Biochemist: The target is a DUF3067 domain-containing protein from Synechococcales: MSFKSNELNTGSFPSPIPLEVDEVVGCLRRRWGVTYDLKLLIKKDRIYLQMMWGFLEQQSFPLDEETFRENLNRTLEIINRAGQSGFVRNWLENVQAKPRLGRAITLPLPMDQRMDEFVL

The starting minibinder is: DEERNEAILNAILDIRDRIREARSSRERQRLRSEFKREARRRFGKDSSDASILRFLLRFVDREVAAQ

Computed backbone of the complex, before any changes:
């Protein structure tokens, strides 16, 4: 008998595991060899996560690692508060395209609904 | 313009949390009205903000209706 499935009495609303900075940096480096910048975009009443073509390891990149990680943390906290961490984690792990100069890879985020109700 | 986007998104999540924590329909309606007034004040003067304003007004209506 497993203690995990019934102890919390929360089976109706699974809690998404929050995204963490080290996890996301590790995923990007493992899959692509560089840490692509991630940004939130609001355009035409929609919200998107963008994987940008700029990356931390680029000599011309304007931010040091500490500032990059602070910015990434704020982005991830918004995603986590929105209940979208599982959706974004799956995308980061499975997206096949990579960004190219002037061409970000863009994921729509469903922020105009009850964001944590459709985790199923 | 990343700071602007973050501020808007945090405001959305803040009003969602306040509406979900509210204990009465009257309080939820007050929160909705306050948010709409501020959204119109901030984004209602420039036609380039019409899409953001429409999104914000729709968002808070849906959040109240879901309670």
């Amino acid at each position: 008998m497993s203690f995990k499935s019934n102890e919390l009495n929360t089976g109706s609303f699974p809690s998404p595991i929050p995204l963490e900075v080290d996890e996301v940096v590790g995923c990007l480096r493992r899959r692509w060899g560089v840490t692509y910048d991630l940004k939130l975009l609001i355009k035409k009443d929609r919200i998107y996560l963008q994987m940008m073509w700029g990356f931390l390891e680029q000599q011309s990149f304007p931010l040091d690692e500490e500032t990059f990680r602070e910015n990434l943390n704020r982005t991830l906290e918004i995603i986590n508060r929105a209940g979208q961490s599982g959706f974004v984690r799956n995308w980061l792990e499975n997206v096949q395209a990579k960004p190219r100069l002037g061409r970000a890879i863009t994921l729509p985020l469903p922020m105009d609904q009850r964001m944590d109700e459709f985790v199923l | 313009d990343e700071e602007r986007n973050e501020a808007i998104l945090n405001a959305i999540l803040d009003i969602r949390d306040r509406i979900r924590e509210a204990r009465s329909s009257r309080e939820r309606q007050r929160l909705r009205s306050e948010f709409k007034r501020e959204a119109r004040r901030r984004f209602g003067k420039d036609s380039s903000d019409a899409s953001i304003l429409r999104f914000l007004l729709r968002f808070v209506d849906r959040e109240v209706a879901a309670q």

Structural biologist: All structures and outcomes here are model predictions, untested by experiment.

Biochemist: What do the binder swaps E2W and N5L do?

Structural biologist: In helix 1, Glu2 forms a salt bridge with target Lys39, and Asn5 touches target Ile42. Predicted binding is about the same, so the start remains our baseline. Trp2 meets target Asn71 and Leu5 adds target Leu40, perhaps offsetting the lost bridge and some lost packing nearby.

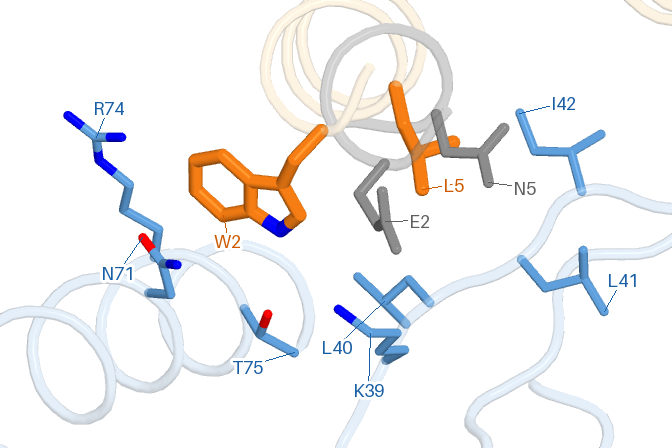
E2W and N5L, with old side chains gray, new ones orange, and target residues including Lys39, Ile42 and Asn71 blue. Here and below, any dashes link polar atoms that lie close in one sampled model; the text counts only contacts that most of the models share.

Biochemist: And L9V with L13I?

Structural biologist: Leu9 nestles among target Leu40, Ile42, Ile47 and Ile78; Leu13 against target Ile78, Arg81, Ala82 and Met111. Predicted binding hardly changes, and the baseline stays. Both replacements keep most of that packing, while new hydrogen bonds may compensate for lost bonds to target Arg81.

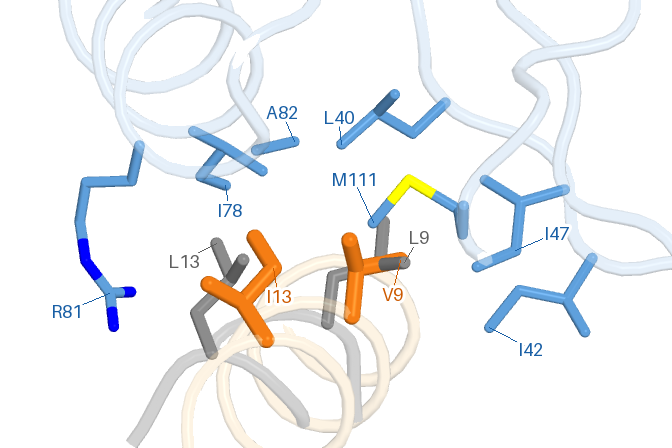
L9V and L13I beside target Ile42, Ile47, Ile78 and Arg81.

Biochemist: What about N5F and F55K?

Structural biologist: Asn5 touches target Ile42, and Phe55, in helix 3, lies against target Asp45 and Ile47. This is a far poorer predicted binder, with no reliable placement. Putting a charge beside hydrophobic Ile47 may be costly.

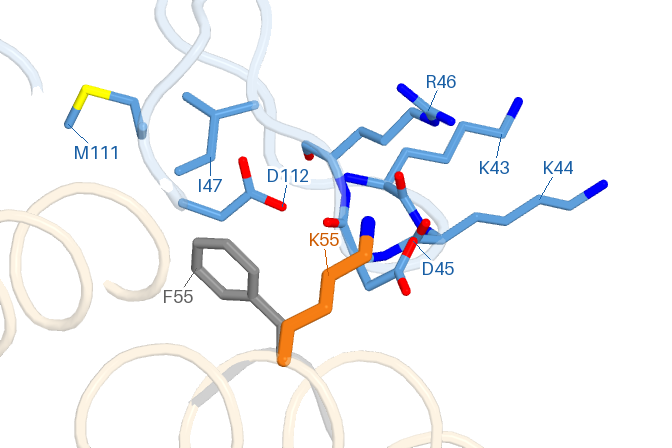
F55K overlaid on the earlier pose, near target Asp45 and Ile47.

Biochemist: How does E2S with N10F fare?

Structural biologist: Glu2 pairs with target Lys39, while Asn10 only grazes target Ile78 and Arg81. The variant is predicted to bind more tightly and becomes the baseline. Ser2 gives up the bridge, but Phe10 rests on target Glu77 and Ile78, plausibly burying more of that helix.

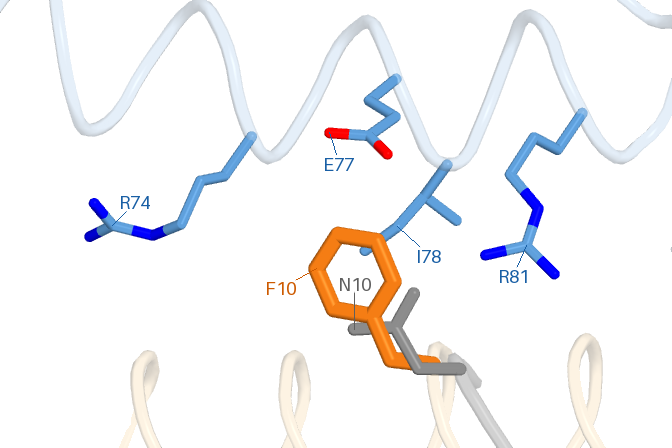
N10F beside target Glu77 and Ile78.

Biochemist: From there, S2V and N5Y?

Structural biologist: Ser2 brushes target Lys39; Asn5 touches target Ile42 and, in this baseline, hydrogen-bonds to the target's Leu40 backbone. Predicted binding weakens. Val2 contacts target Lys39 and Tyr5 target Leu41 and Ile42, but the hydrogen bond disappears, and a ring may suit this strand poorly.

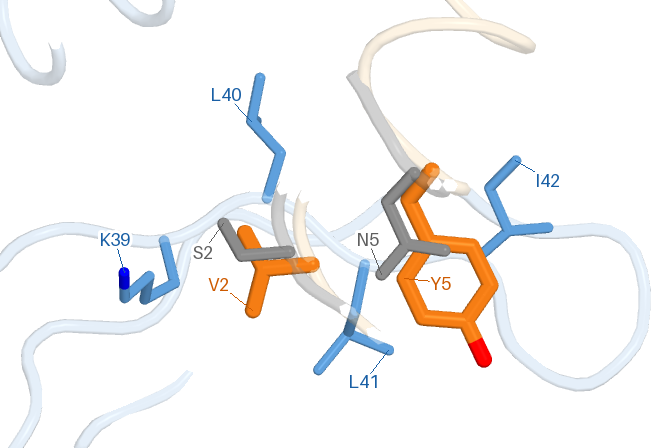
S2V and N5Y along target Lys39 to Ile42.

Biochemist: What happens with F10A and D49N?

Structural biologist: Phe10 covers target Glu77 and Ile78, whereas Asp49 has no stable partner on the target. The result is a poorer predicted binder. Ala10 merely skims target Arg81 and Asn49 stays unengaged, so losing the ring is the likelier cause.

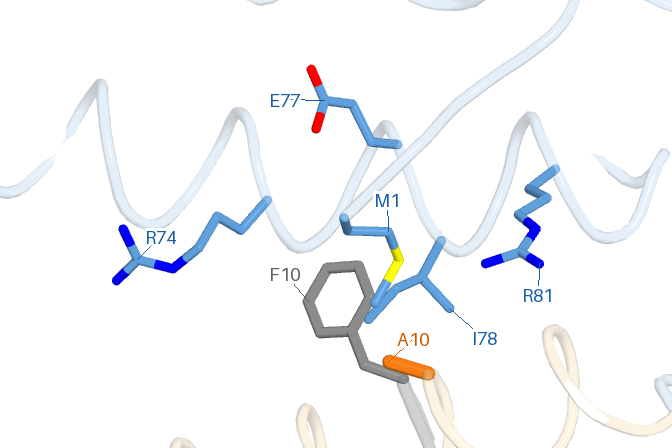
F10A near target Glu77, Ile78 and Arg81.

Biochemist: And the step with D14W and R16Q?

Structural biologist: Both old residues hold target Arg81, Asp14 by a salt bridge and Arg16 by a hydrogen bond to its backbone. This design is predicted to bind far more weakly. No dependable pose emerges, possibly because both links go at once.

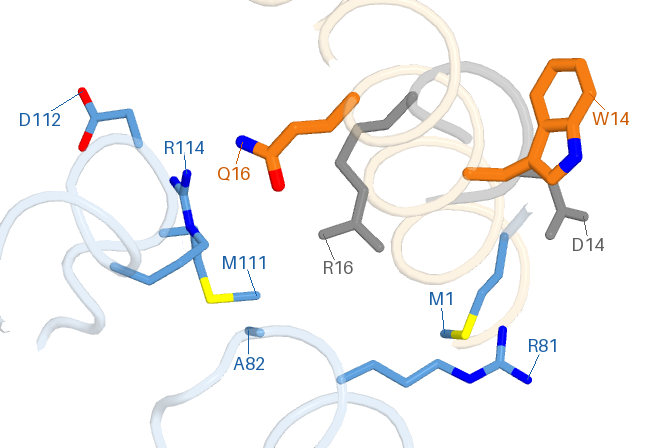
D14W and R16Q near target Arg81 and Ala82.

Biochemist: How about N5F with L9Y?

Structural biologist: Asn5 bonds to the target's Leu40 backbone, and Leu9 fills the hydrophobic patch alongside. Predicted binding falls sharply. Tyr9 keeps those neighbors and hydrogen-bonds to the target backbone, but Phe5 disengages, and binder Glu6 and Ile8 lose packing. The rings may crowd helix 1.

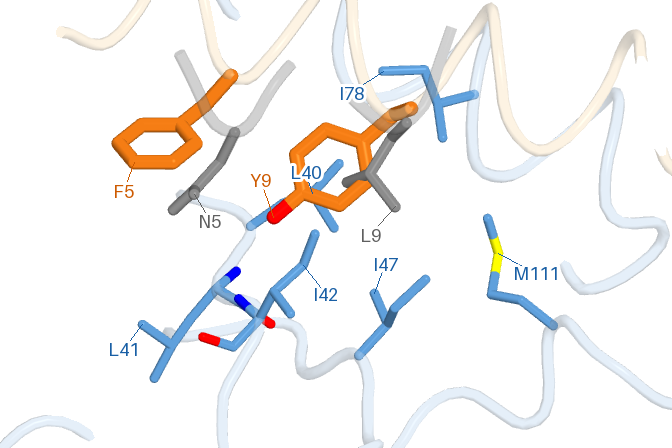
N5F and L9Y beside target Leu40, Ile42, Ile47 and Ile78.

Biochemist: What of F10E and R16Q?

Structural biologist: Phe10 lies on target Glu77 and Ile78, and Arg16 bonds to the target's Arg81 backbone. The pair gives a much poorer predicted binder. Glu10 retains only Ile78, and Gln16 lets go. Repulsion from target Glu77 could add to those losses.

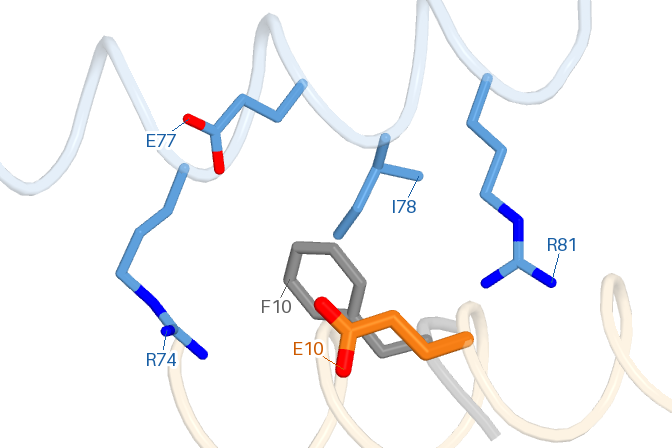
F10E beside target Glu77 and Ile78.

Biochemist: And L13K with F55M?

Structural biologist: Leu13 sits among target Ile78, Arg81, Ala82 and Met111; Phe55 against target Ile42, Asp45 and Ile47. Binding is predicted to be far weaker, with no trustworthy pose. Burying lysine in a largely nonpolar site is a plausible cause, though Met55 may contribute.

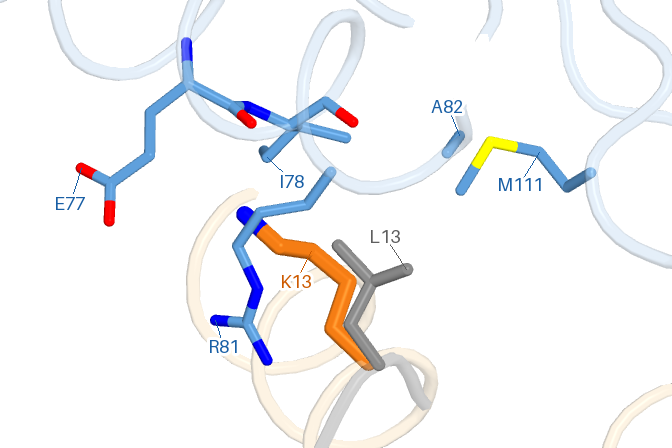
L13K overlaid on the earlier pose, near target Ile78, Arg81 and Met111.

Biochemist: What do I12M and F59Y do?

Structural biologist: Ile12 makes no lasting target contact, and Phe59 leans on target Asp112. Together the swaps give a better predicted binder, our new baseline. Met12 only grazes target Ile47, and Tyr59 target Met111, so the contacts don't explain the gain.

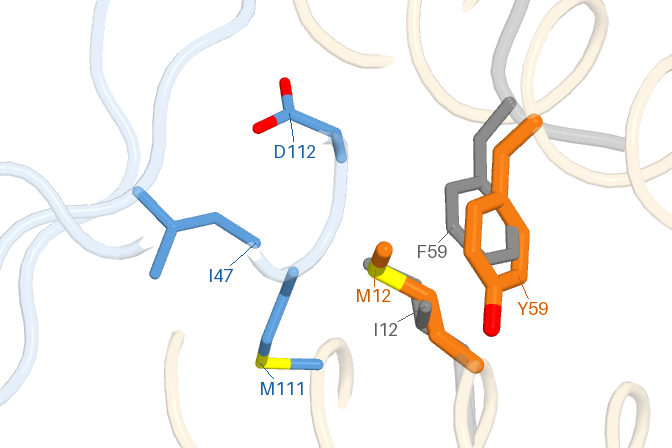
I12M and F59Y near target Ile47, Met111 and Asp112.

Biochemist: Next, S2N and F10L?

Structural biologist: Ser2 skims target Lys39, while Phe10 spans target Arg74, Glu77 and Ile78. This variant is predicted to bind more weakly. Asn2 gains a hydrogen bond to the target's Leu40 backbone, but Leu10 reaches only Ile78, suggesting that the ring's breadth matters more.

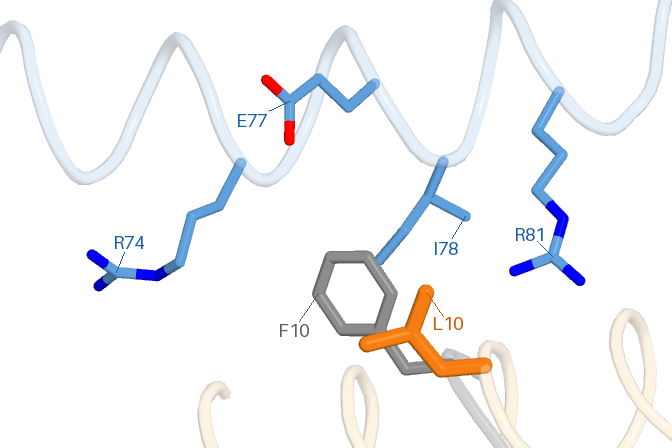
F10L beside target Arg74, Glu77 and Ile78.

Biochemist: How do M12Y and S51N fare?

Structural biologist: Met12 lightly touches target Ile47, and Ser51 target Lys44 and Asp45. The design is a poorer predicted binder. Tyr12 reaches target Met111, but Asn51 is unengaged, and binder Ile8 and Leu13 lose some packing. The ring may displace its neighbors.

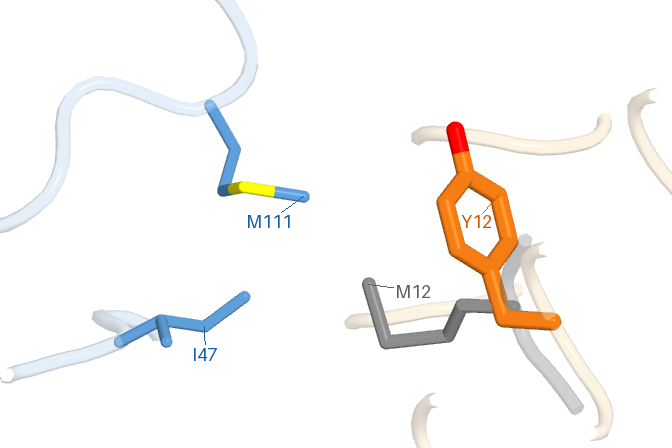
M12Y near target Ile47 and Met111.

Biochemist: What about F55K with R62M?

Structural biologist: Phe55 covers target Ile42, Asp45 and Ile47; Arg62 has no consistent target partner. Predicted binding is much weaker. The binder shifts, taking Lys55 to target Phe118 and Val119 and Met62 to target Arg114. Phe55 probably helps anchor the original placement.

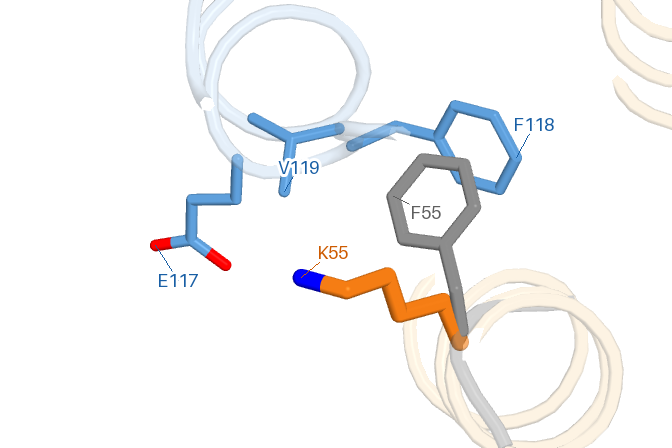
F55K near target Phe118 and Val119, with the old binder overlaid on the new pose.

Biochemist: And N5T with I8A?

Structural biologist: Asn5 bonds to the target's Leu40 backbone, and both old residues touch target Ile42. The variant is predicted to bind more tightly and becomes the baseline. Thr5 lies along target Leu40, Leu41 and Ile42, while Ala8 scarcely reaches Ile42. Binder Met12, Arg58 and Arg62 now engage target Ile47, Asp45 and Asp112, respectively. Compact side chains may let both helices settle closer, outweighing the lost hydrogen bond.

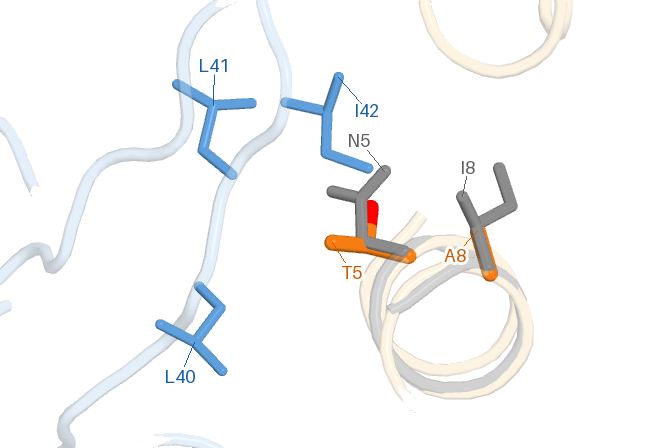
N5T and I8A along target Leu40, Leu41 and Ile42.

Biochemist: What comes of S2P and R54E?

Structural biologist: Ser2 just brushes target Lys39, and Arg54 target Asp45. The result is a far poorer predicted binder. Neither replacement holds the target, and the pose moves, pulling binder Thr5 and Leu9 off target Leu40. Glu54 may repel target Asp45, though proline could also alter the start of helix 1.

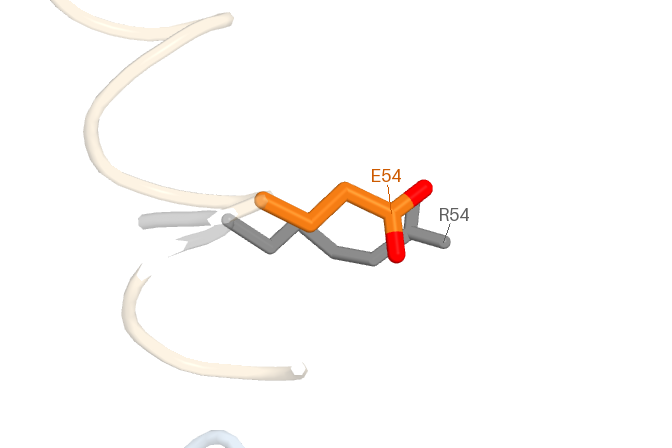
R54E, with the old binder overlaid on the new pose and no target residue close enough to draw.

Biochemist: And the step with S51Y and F55N?

Structural biologist: Ser51 grazes target Ile42, and Phe55 covers target Ile42, Asp45 and Ile47. Predicted binding drops steeply. In a shifted pose, Tyr51 meets target Lys44 and Asp45, while Asn55 keeps only Asp45. A small polar group probably cannot replace the ring against the isoleucines.

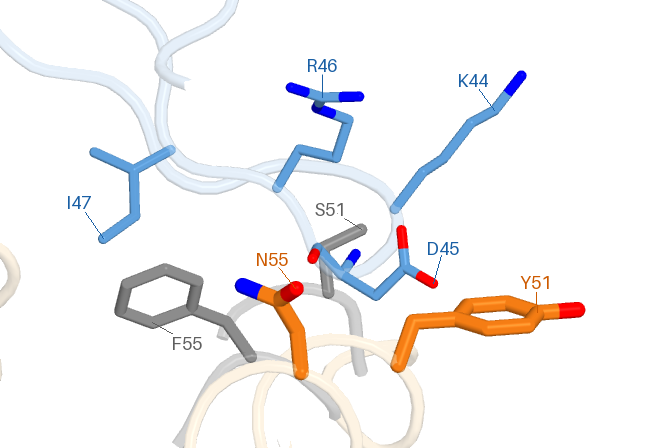
S51Y and F55N near target Lys44, Asp45 and Ile47, with the old binder overlaid on the new pose.

Biochemist: How about L9W with Y59R?

Structural biologist: Leu9 fits among target Leu40, Ile42, Ile47 and Ile78, and Tyr59 rests on target Asp112. This design is predicted to bind far more weakly and cannot be placed reliably. Tryptophan may be too large for the patch, although its effect is not separated from Arg59's.

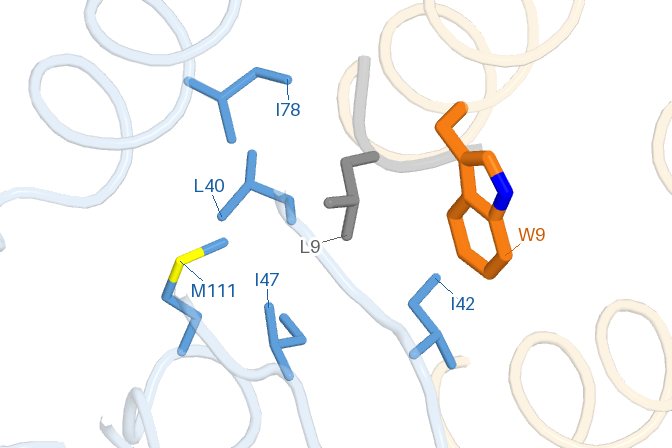
L9W overlaid on the earlier pose, among target Leu40, Ile42, Ile47 and Ile78.

Biochemist: Which design comes out best overall?

Structural biologist: The one carrying E2S, N5T, I8A, N10F, I12M and F59Y, a far better predicted binder than the start: DSERTEAALFAMLDIRDRIREARSSRERQRLRSEFKREARRRFGKDSSDASILRFLLRYVDREVAAQ

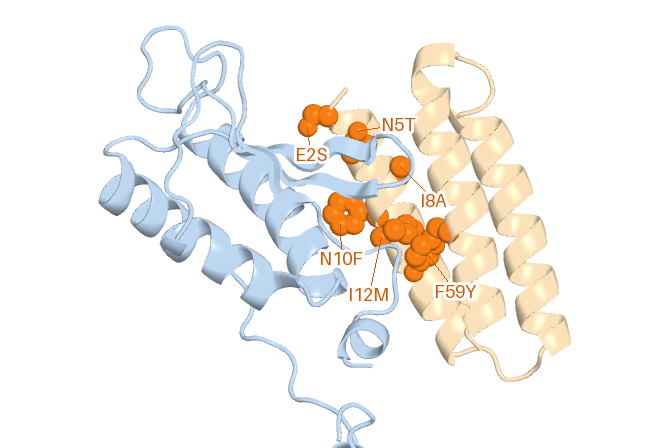
The final complex, with the target pale blue, the binder pale orange and side chains that differ from the start as orange spheres.

Biochemist: So what does this target want from a binder?

Structural biologist: The swaps come in pairs, so individual roles are inferred. The predictions favor a hydrophobic center: aliphatic side chains at binder positions 9 and 13, phenylalanine at 10 over target Ile78, and phenylalanine at 55 against target Ile42 and Ile47. They also favor compact residues at binder positions 5 and 8, and Met12 together with Tyr59.

Around that center, the favored design matches charges: binder Glu6 with target Arg74, binder Asp14 and Asp17 with target Arg81, and binder Arg58 and Arg62 with target Asp45 and Asp112. Binder Arg16 holds the target's Arg81 backbone. On the binder, the predictions argue against aromatic rings at 5, 9 and 12, charges at 10, 13 and 55, glutamate at 54, and giving up either Phe10 or Phe55.